Client: The target is a bacterial cyclase, or possibly one domain of it: MTPPLRHGAGGSVVRLMMRHPVADYDAWRRADDALDSERRRMGALSHAVYQSLDDPQDITVEIGFATAHAARAFAGSPHLRERMAAAGVAGPPEIWLVTER

The starting minibinder is: MKTRAERELDEAMEHARRNFQPDPSTPAGRRFYDELYADLRRRLPEGLSFVEFLNIAMRYYFEYLKE

A model of the two together, with the target as the first chain:
Amino acid sequence: MTPPLRHGAGGSVVRLMMRHPVADYDAWRRADDALDSERRRMGALSHAVYQSLDDPQDITVEIGFATAHAARAFAGSPHLRERMAAAGVAGPPEIWLVTER
Amino acid sequence: MKTRAERELDEAMEHARRNFQPDPSTPAGRRFYDELYADLRRRLPEGLSFVEFLNIAMRYYFEYLKE
């Protein structure tokens, strides 16, 4: 069990938010779960999946990183692009970075 | 000699080529590069974050995949 990330002195955990539709949630989720080791290798400290209550195909993924640099490197990697297409992401993602205040 | 905006545009297009890799020998691939270039050129004078660039490039990439 991984402890929650906390806001630290001189810096905050950065969260990469990605929102996209999926056509087949179970297939997408299996593919997304299978990437956990690689995400951690690329610096991911946490991972959460949120499903819209109004539209079950509307998915938001949250991935925590120690720095904005690490989050940007992950977001811009060919790995992300290749995995989205292979996992059945049904349309272009919306991506943004946030930090807890 | 290139301006700052021209250098930034070149760098963005190189990133797109390296990381999305649409086939430029096809009409769909040429459209990806041409449309992304035109869109980014309009946006760069106002400023464009790396994440904003990715969102734009991803939209053109998904259009490319449809063809």

Consultant: All the structures and outcomes here are computed predictions, and none has been tested in the laboratory.

Client: What happens if the binder's Asn19 goes to Lys?

Consultant: It ranks lower than the starting design, which remains the template. Asn19, in the first helix, rests against the target's Pro78 and has a backbone hydrogen bond with Arg81. Lys keeps that bond and trades Pro78 for contact with Gly76 and hydrogen bonds to the backbone of Ala75 and Ser77. That looks favorable, so the cost may come from placing a positive charge near Arg81.

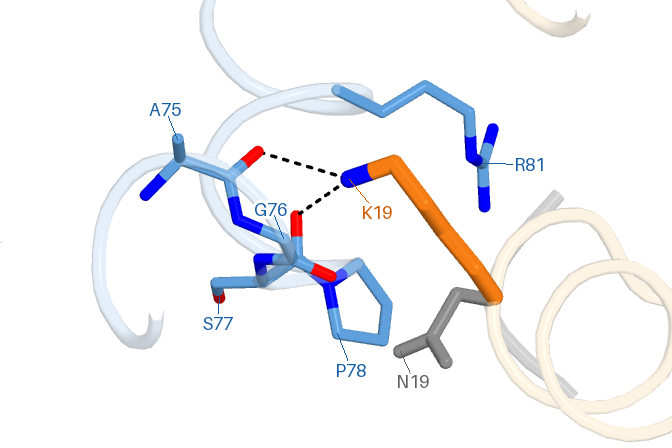
Asn19 to Lys near the target's Ala75, Ser77, Pro78 and Arg81, with the old side chain gray, the new one orange and target residues blue. Only one of the repeated predictions is pictured each time, with dashes for its possible hydrogen bonds; the text goes by what most predictions agree on, which may be fewer bonds.

Client: And Asn55 to Val?

Consultant: The predicted effect is negative. From the third helix, Asn55 lies against the target's Ile95 and hydrogen bonds to its backbone. Val keeps the contact but has no polar group to pair with that strand, which probably explains the loss. The binder's Phe62 also slips off the target's Pro93.

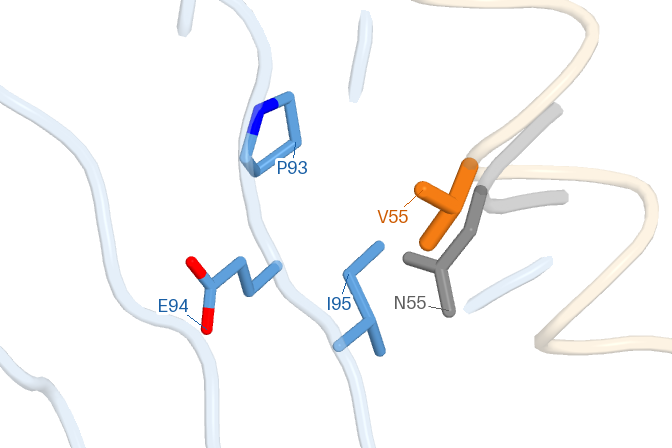
Asn55 to Val beside the target's Pro93, Glu94 and Ile95.

Client: What about Phe50 to Trp, Met58 to Trp and Phe62 to Trp together?

Consultant: Predicted affinity is higher, and this mutant becomes the template. All three sit in the third helix. Trp50 stays against the target's Arg72 and bonds to its backbone, while leaving Gly76. Trp58 keeps Met's contacts with Arg81 and Pro93 and extends to Leu80 and Met84. Trp62 lies along the target loop from Val89 to Pro92, gaining Ala90 and giving up Pro93, while the binder's Arg59 leaves Pro92. Broader rings plausibly cover more nonpolar surface, but this mutant cannot divide the credit.

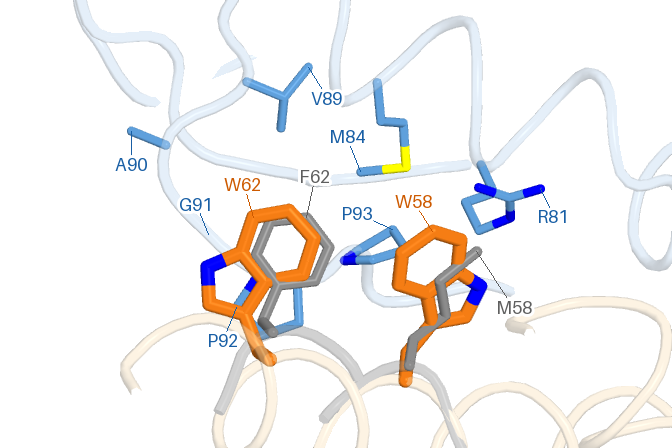
Met58 to Trp and Phe62 to Trp with the target's Arg81, Met84 and Val89 through Pro93.

Client: How do Gln21 to Lys, Asn55 to Val and Trp58 to Asn fare?

Consultant: They rank far lower, with no reliable binding arrangement predicted. In the template, the loop residue Gln21 grazes the target's Arg81, Asn55 bonds to Ile95, and Trp58 covers the patch around Leu80 and Met84. Val55 was already unfavorable alone. Losing the large ring and adding a positive charge near Arg81 could each compound that.

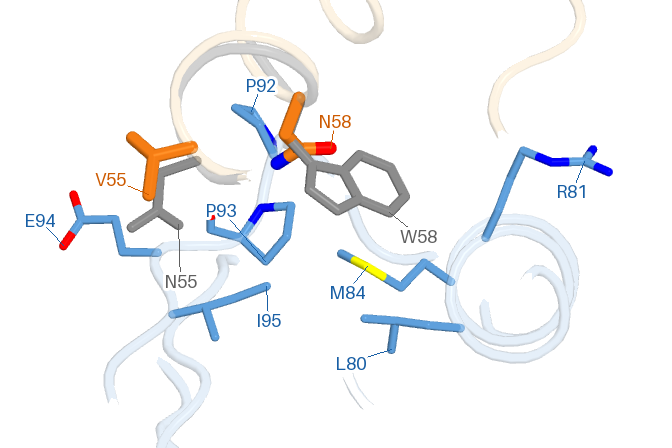
Asn55 to Val and Trp58 to Asn, overlaid on the template's pose, near the target's Leu80, Met84, Pro93 and Ile95.

Client: Suppose we combine Asn19 to Arg, Trp50 to Leu and Leu54 to Met?

Consultant: That is expected to hurt badly, and the binder's placement becomes too uncertain to read new contacts. Arg19 brings the same charge as Lys did. Leu50 removes the ring that lay against the target's Arg72, and Met54 puts a more flexible chain where Leu met Ala75 and Gly76. Any of these could be responsible.

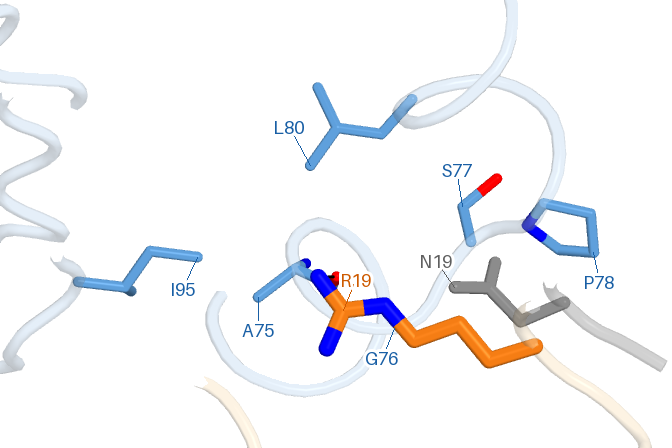
Asn19 to Arg with the target's Ala75 through Pro78, Leu80 and Ile95.

Client: What if only Trp50 goes back to Phe?

Consultant: It ranks about the same, so the template keeps Trp. Phe gives up the hydrogen bond to the backbone of the target's Arg72 but still leans on that residue and regains Gly76. Either ring seems adequate, suggesting that the earlier gain came from Trp58, Trp62 or both.

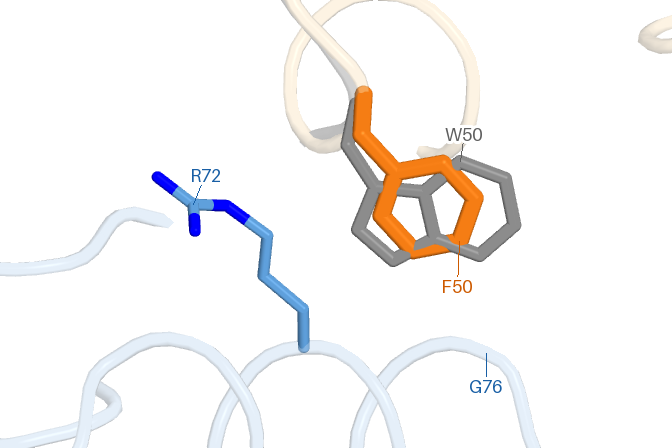
Trp50 to Phe beside the target's Arg72 and Gly76.

Client: And Leu54 to Gly, Tyr61 to Phe and Trp62 to Phe?

Consultant: The predicted effect is strongly negative, and no dependable complex emerges. Gly removes the side chain that met the target's Ala75 and Gly76, and it tends to destabilize helices. Position 61, which lay against Arg81, loses its hydroxyl, and position 62 offers a smaller ring to the loop around Gly91. Gly54 is my main suspect, though it isn't isolated here.

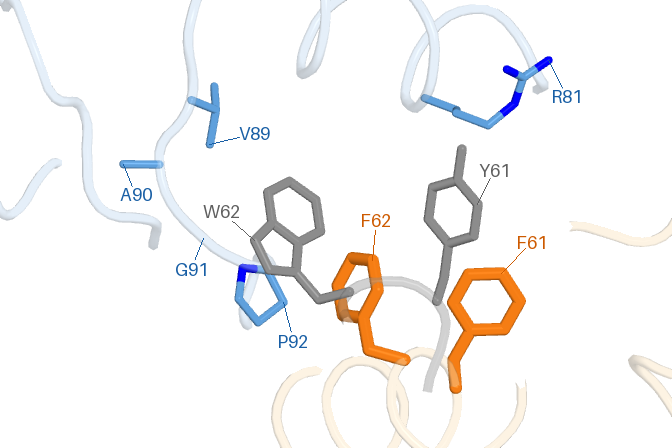
Tyr61 to Phe and Trp62 to Phe, overlaid on the template's pose, with the target's Arg81 and Val89 through Pro92.

Client: Does Val51 to Leu make a difference?

Consultant: Predicted affinity is essentially unchanged, and Val stays. From the third helix, Val51 touches the target's Ile95 and Leu97, whereas Leu touches Trp96 and Leu97. One nonpolar contact along the strand appears to stand in for another.

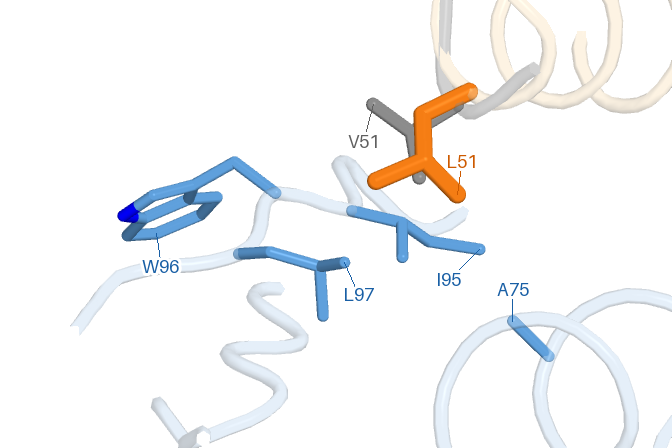
Val51 to Leu near the target's Ile95, Trp96 and Leu97.

Client: What about His15 to Asn, Val51 to Leu and Leu54 to Phe?

Consultant: This mutant ranks much lower. His15, in the first helix, rests on the target's Gly76 and bonds to its backbone, while the shorter Asn makes no lasting contact. Phe54 keeps Ala75 and Gly76 and adds Ile95, and the binder's Trp50 picks up Ala75. Leu51 shifts toward Trp96 as it did when it was neutral alone, so the likely causes are the lost bond, the bulk at 54 or both.

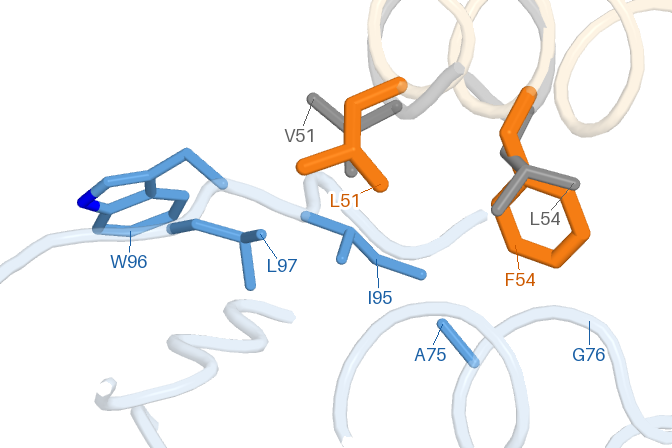
Val51 to Leu and Leu54 to Phe with the target's Ala75, Gly76 and Ile95 through Leu97.

Client: How about Phe20 to Gln, Asn55 to Tyr and Trp62 to Gln?

Consultant: Predicted affinity is far lower, and the binder has no convincing position on the target. The mutations remove the Phe20 ring from the target's Arg81 and the Trp62 ring from the loop around Gly91. They also put a bulky ring where Asn55 paired with the backbone of Ile95. Their separate costs are unknown.

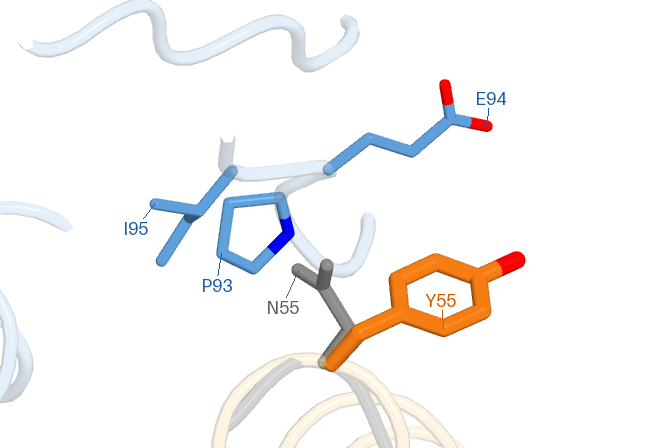
Asn55 to Tyr, overlaid on the template's pose, beside the target's Pro93, Glu94 and Ile95.

Client: What does Asn19 to Gln do?

Consultant: It is expected to help, and Gln19 joins the template. Asn here had only its backbone bond with the target's Arg81. Gln, one carbon longer, keeps it, settles against Gly76 and Ser77, and hydrogen bonds to the backbone of Ala75 and Ser77. The binder's Gln21 also gains a bond to Arg81. Lys reached the same backbone groups in the starting design yet ranked lower, so the advantage seems to be reach without a positive charge.

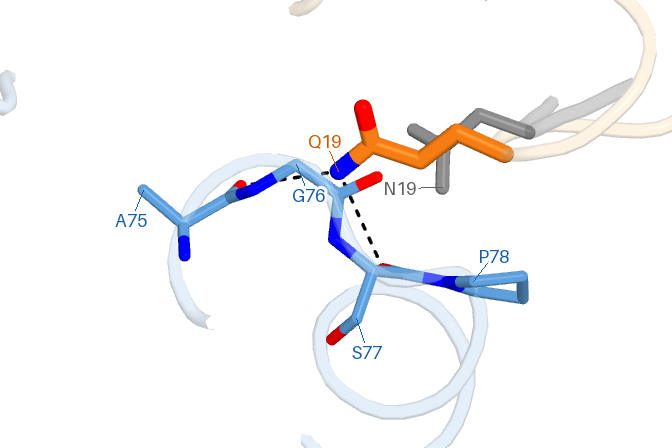
Asn19 to Gln beside the target's Ala75, Gly76, Ser77 and Pro78.

Client: And Trp58 to Thr?

Consultant: The predicted effect is large and negative. Trp58 spans the target's Leu80, Arg81, Met84 and Pro93, while Thr merely brushes Pro92 and Pro93. The binder's Leu54 gains Ile95 and Trp62 gains Pro93, but His15 loses Gly76 and Gln19 loses its bond to Ala75. The large ring appears both to fill this patch and to hold the first helix in position against the target.

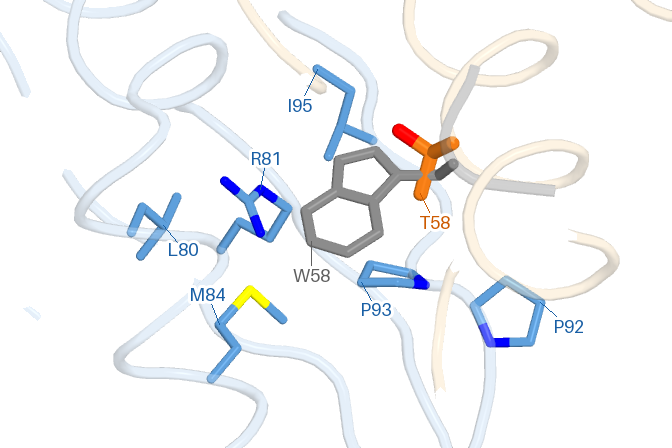
Trp58 to Thr among the target's Leu80, Arg81, Met84, Pro92 and Pro93.

Client: What happens with Leu54 to Tyr?

Consultant: It ranks far lower. Tyr keeps Leu's contacts with the target's Ala75 and Gly76, adds Ile95 and bonds to the backbone of Gly76, while the binder's Trp50 loses its bond to Arg72. The added contacts don't explain such a drop. The ring may be too bulky for this space, which would also fit the mutant containing Phe54.

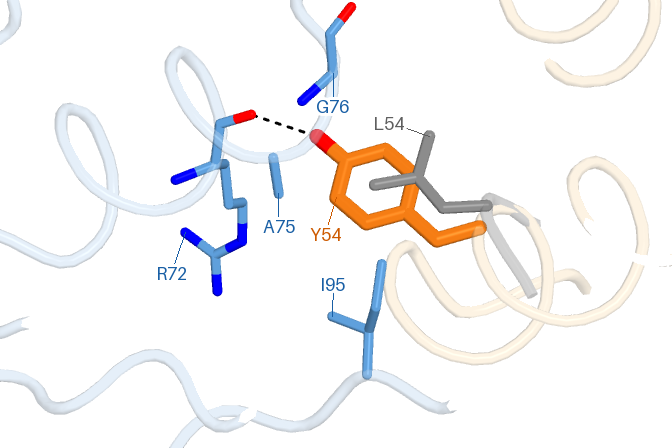
Leu54 to Tyr near the target's Arg72, Ala75, Gly76 and Ile95.

Client: What about His15 to Asn, Gln19 to Asn and Leu54 to Phe?

Consultant: Together they are expected to hurt severely. Asn15 loses hold of the target's Gly76, and Asn19 retains only the backbone bond with Arg81, undoing what Gln gained. Phe54 meets Ala75 and Ile95 but leaves Gly76. Elsewhere in the binder, Trp50 gains Ile95 and loses its Arg72 bond, Trp58 loses Met84, and Tyr61 bonds to Arg81. A weaker grip by the first helix and crowding at 54 may both contribute.

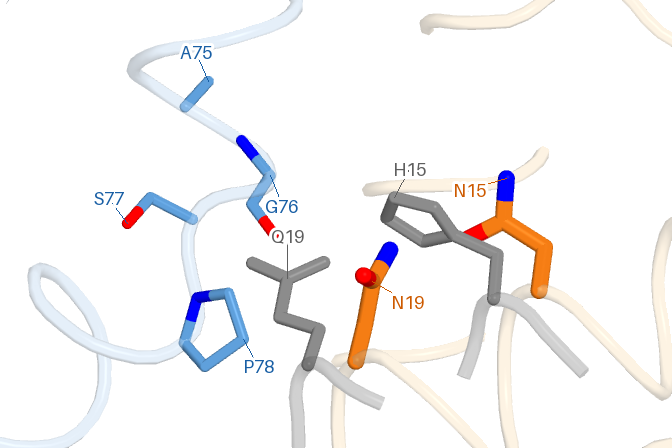
His15 to Asn and Gln19 to Asn beside the target's Ala75 through Pro78.

Client: And Pro45 to Asp, Phe53 to Arg and Glu67 to Gln?

Consultant: The predicted effect is positive, so all three enter the template. They lie in the second helix, the third helix and the tail, respectively, and none has a persistent target contact before or after. The binder's Trp50 gains the target's Ala75 and loses its bond to Arg72, and Leu54 leaves Gly76. These shifts don't account for the gain, which may be an indirect effect on the binder's fold.

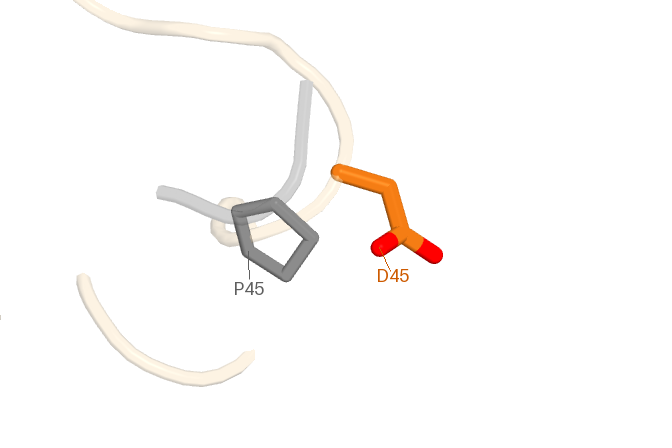
Pro45 to Asp, with the earlier binder overlaid on the new pose and no target residue near enough to show.

Client: How do Arg18 to Tyr, Val51 to Thr and Tyr61 to His compare?

Consultant: The predicted effect is neutral, and the template is kept. Tyr18, in the first helix, sits against the target's Pro78, which Arg only skimmed. Position 51 moves from Ile95 to Trp96, while the binder's Leu54 and Trp58 pick up Ile95. His61 lies against Arg81 as Tyr did. These positions may be tolerant, or gains and losses may cancel.

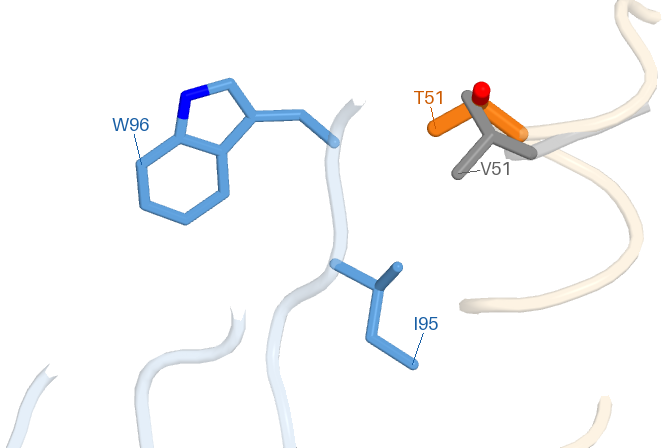
Val51 to Thr beside the target's Ile95 and Trp96.

Client: And His15 to Gln?

Consultant: It ranks about level with the template, so His stays. Gln no longer nestles against the target's Gly76 but preserves the hydrogen bond to its backbone. That suggests the bond matters more than the ring.

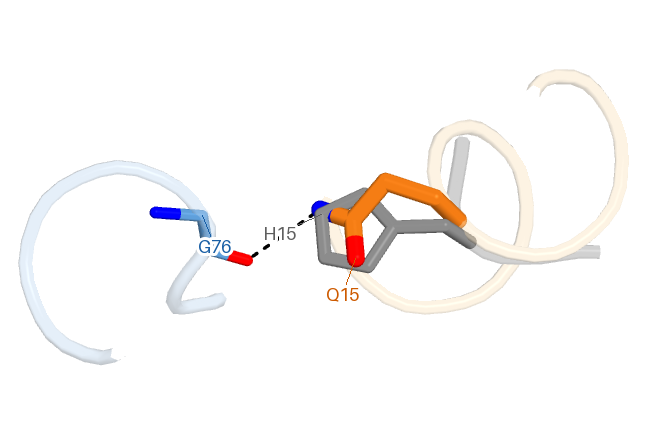
His15 to Gln beside the target's Gly76.

Client: Which design is best overall?

Consultant: The one carrying Gln19, Asp45, Trp50, Arg53, Trp58, Trp62 and Gln67. It ranks far higher than the start, and its interface is predicted with confidence: MKTRAERELDEAMEHARRQFQPDPSTPAGRRFYDELYADLRRRLDEGLSWVERLNIAWRYYWEYLKQ

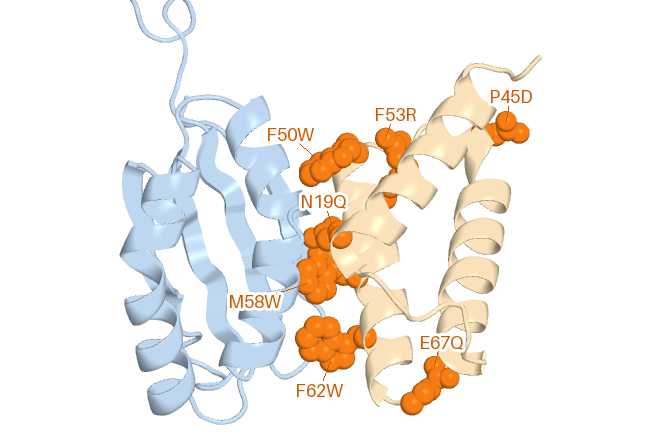
The whole final complex, with the target pale blue, the binder pale orange and the side chains that differ from the start as orange spheres.

Client: So what does this target want from a binder?

Consultant: The predictions favor aromatic cover from the third helix, supported by neutral hydrogen bonds to the target's backbone. The clearest case is Trp58 over the target's Leu80, Arg81, Met84 and Pro93. Trp62 lines the loop from Val89 to Pro92, though it was never changed alone, and either Trp or Phe at 50 suits Arg72. Position 54 favors the moderate size of Leu against Ala75, while 51 accepts Val or Leu.

For the hydrogen bonds, the predictions favor Asn55 to the target's Ile95, Gln19 to Ala75 and Ser77, and His or Gln at 15 to Gly76. The binder's Phe20, Gln21 and Tyr61 gather around Arg81, although their individual value is unresolved.

They disfavor a small side chain at 58, an aromatic ring at 54, a positive charge at 19 and loss of the backbone bond at 55. Gly54 and Asn15 also look risky, but appear only alongside other mutations.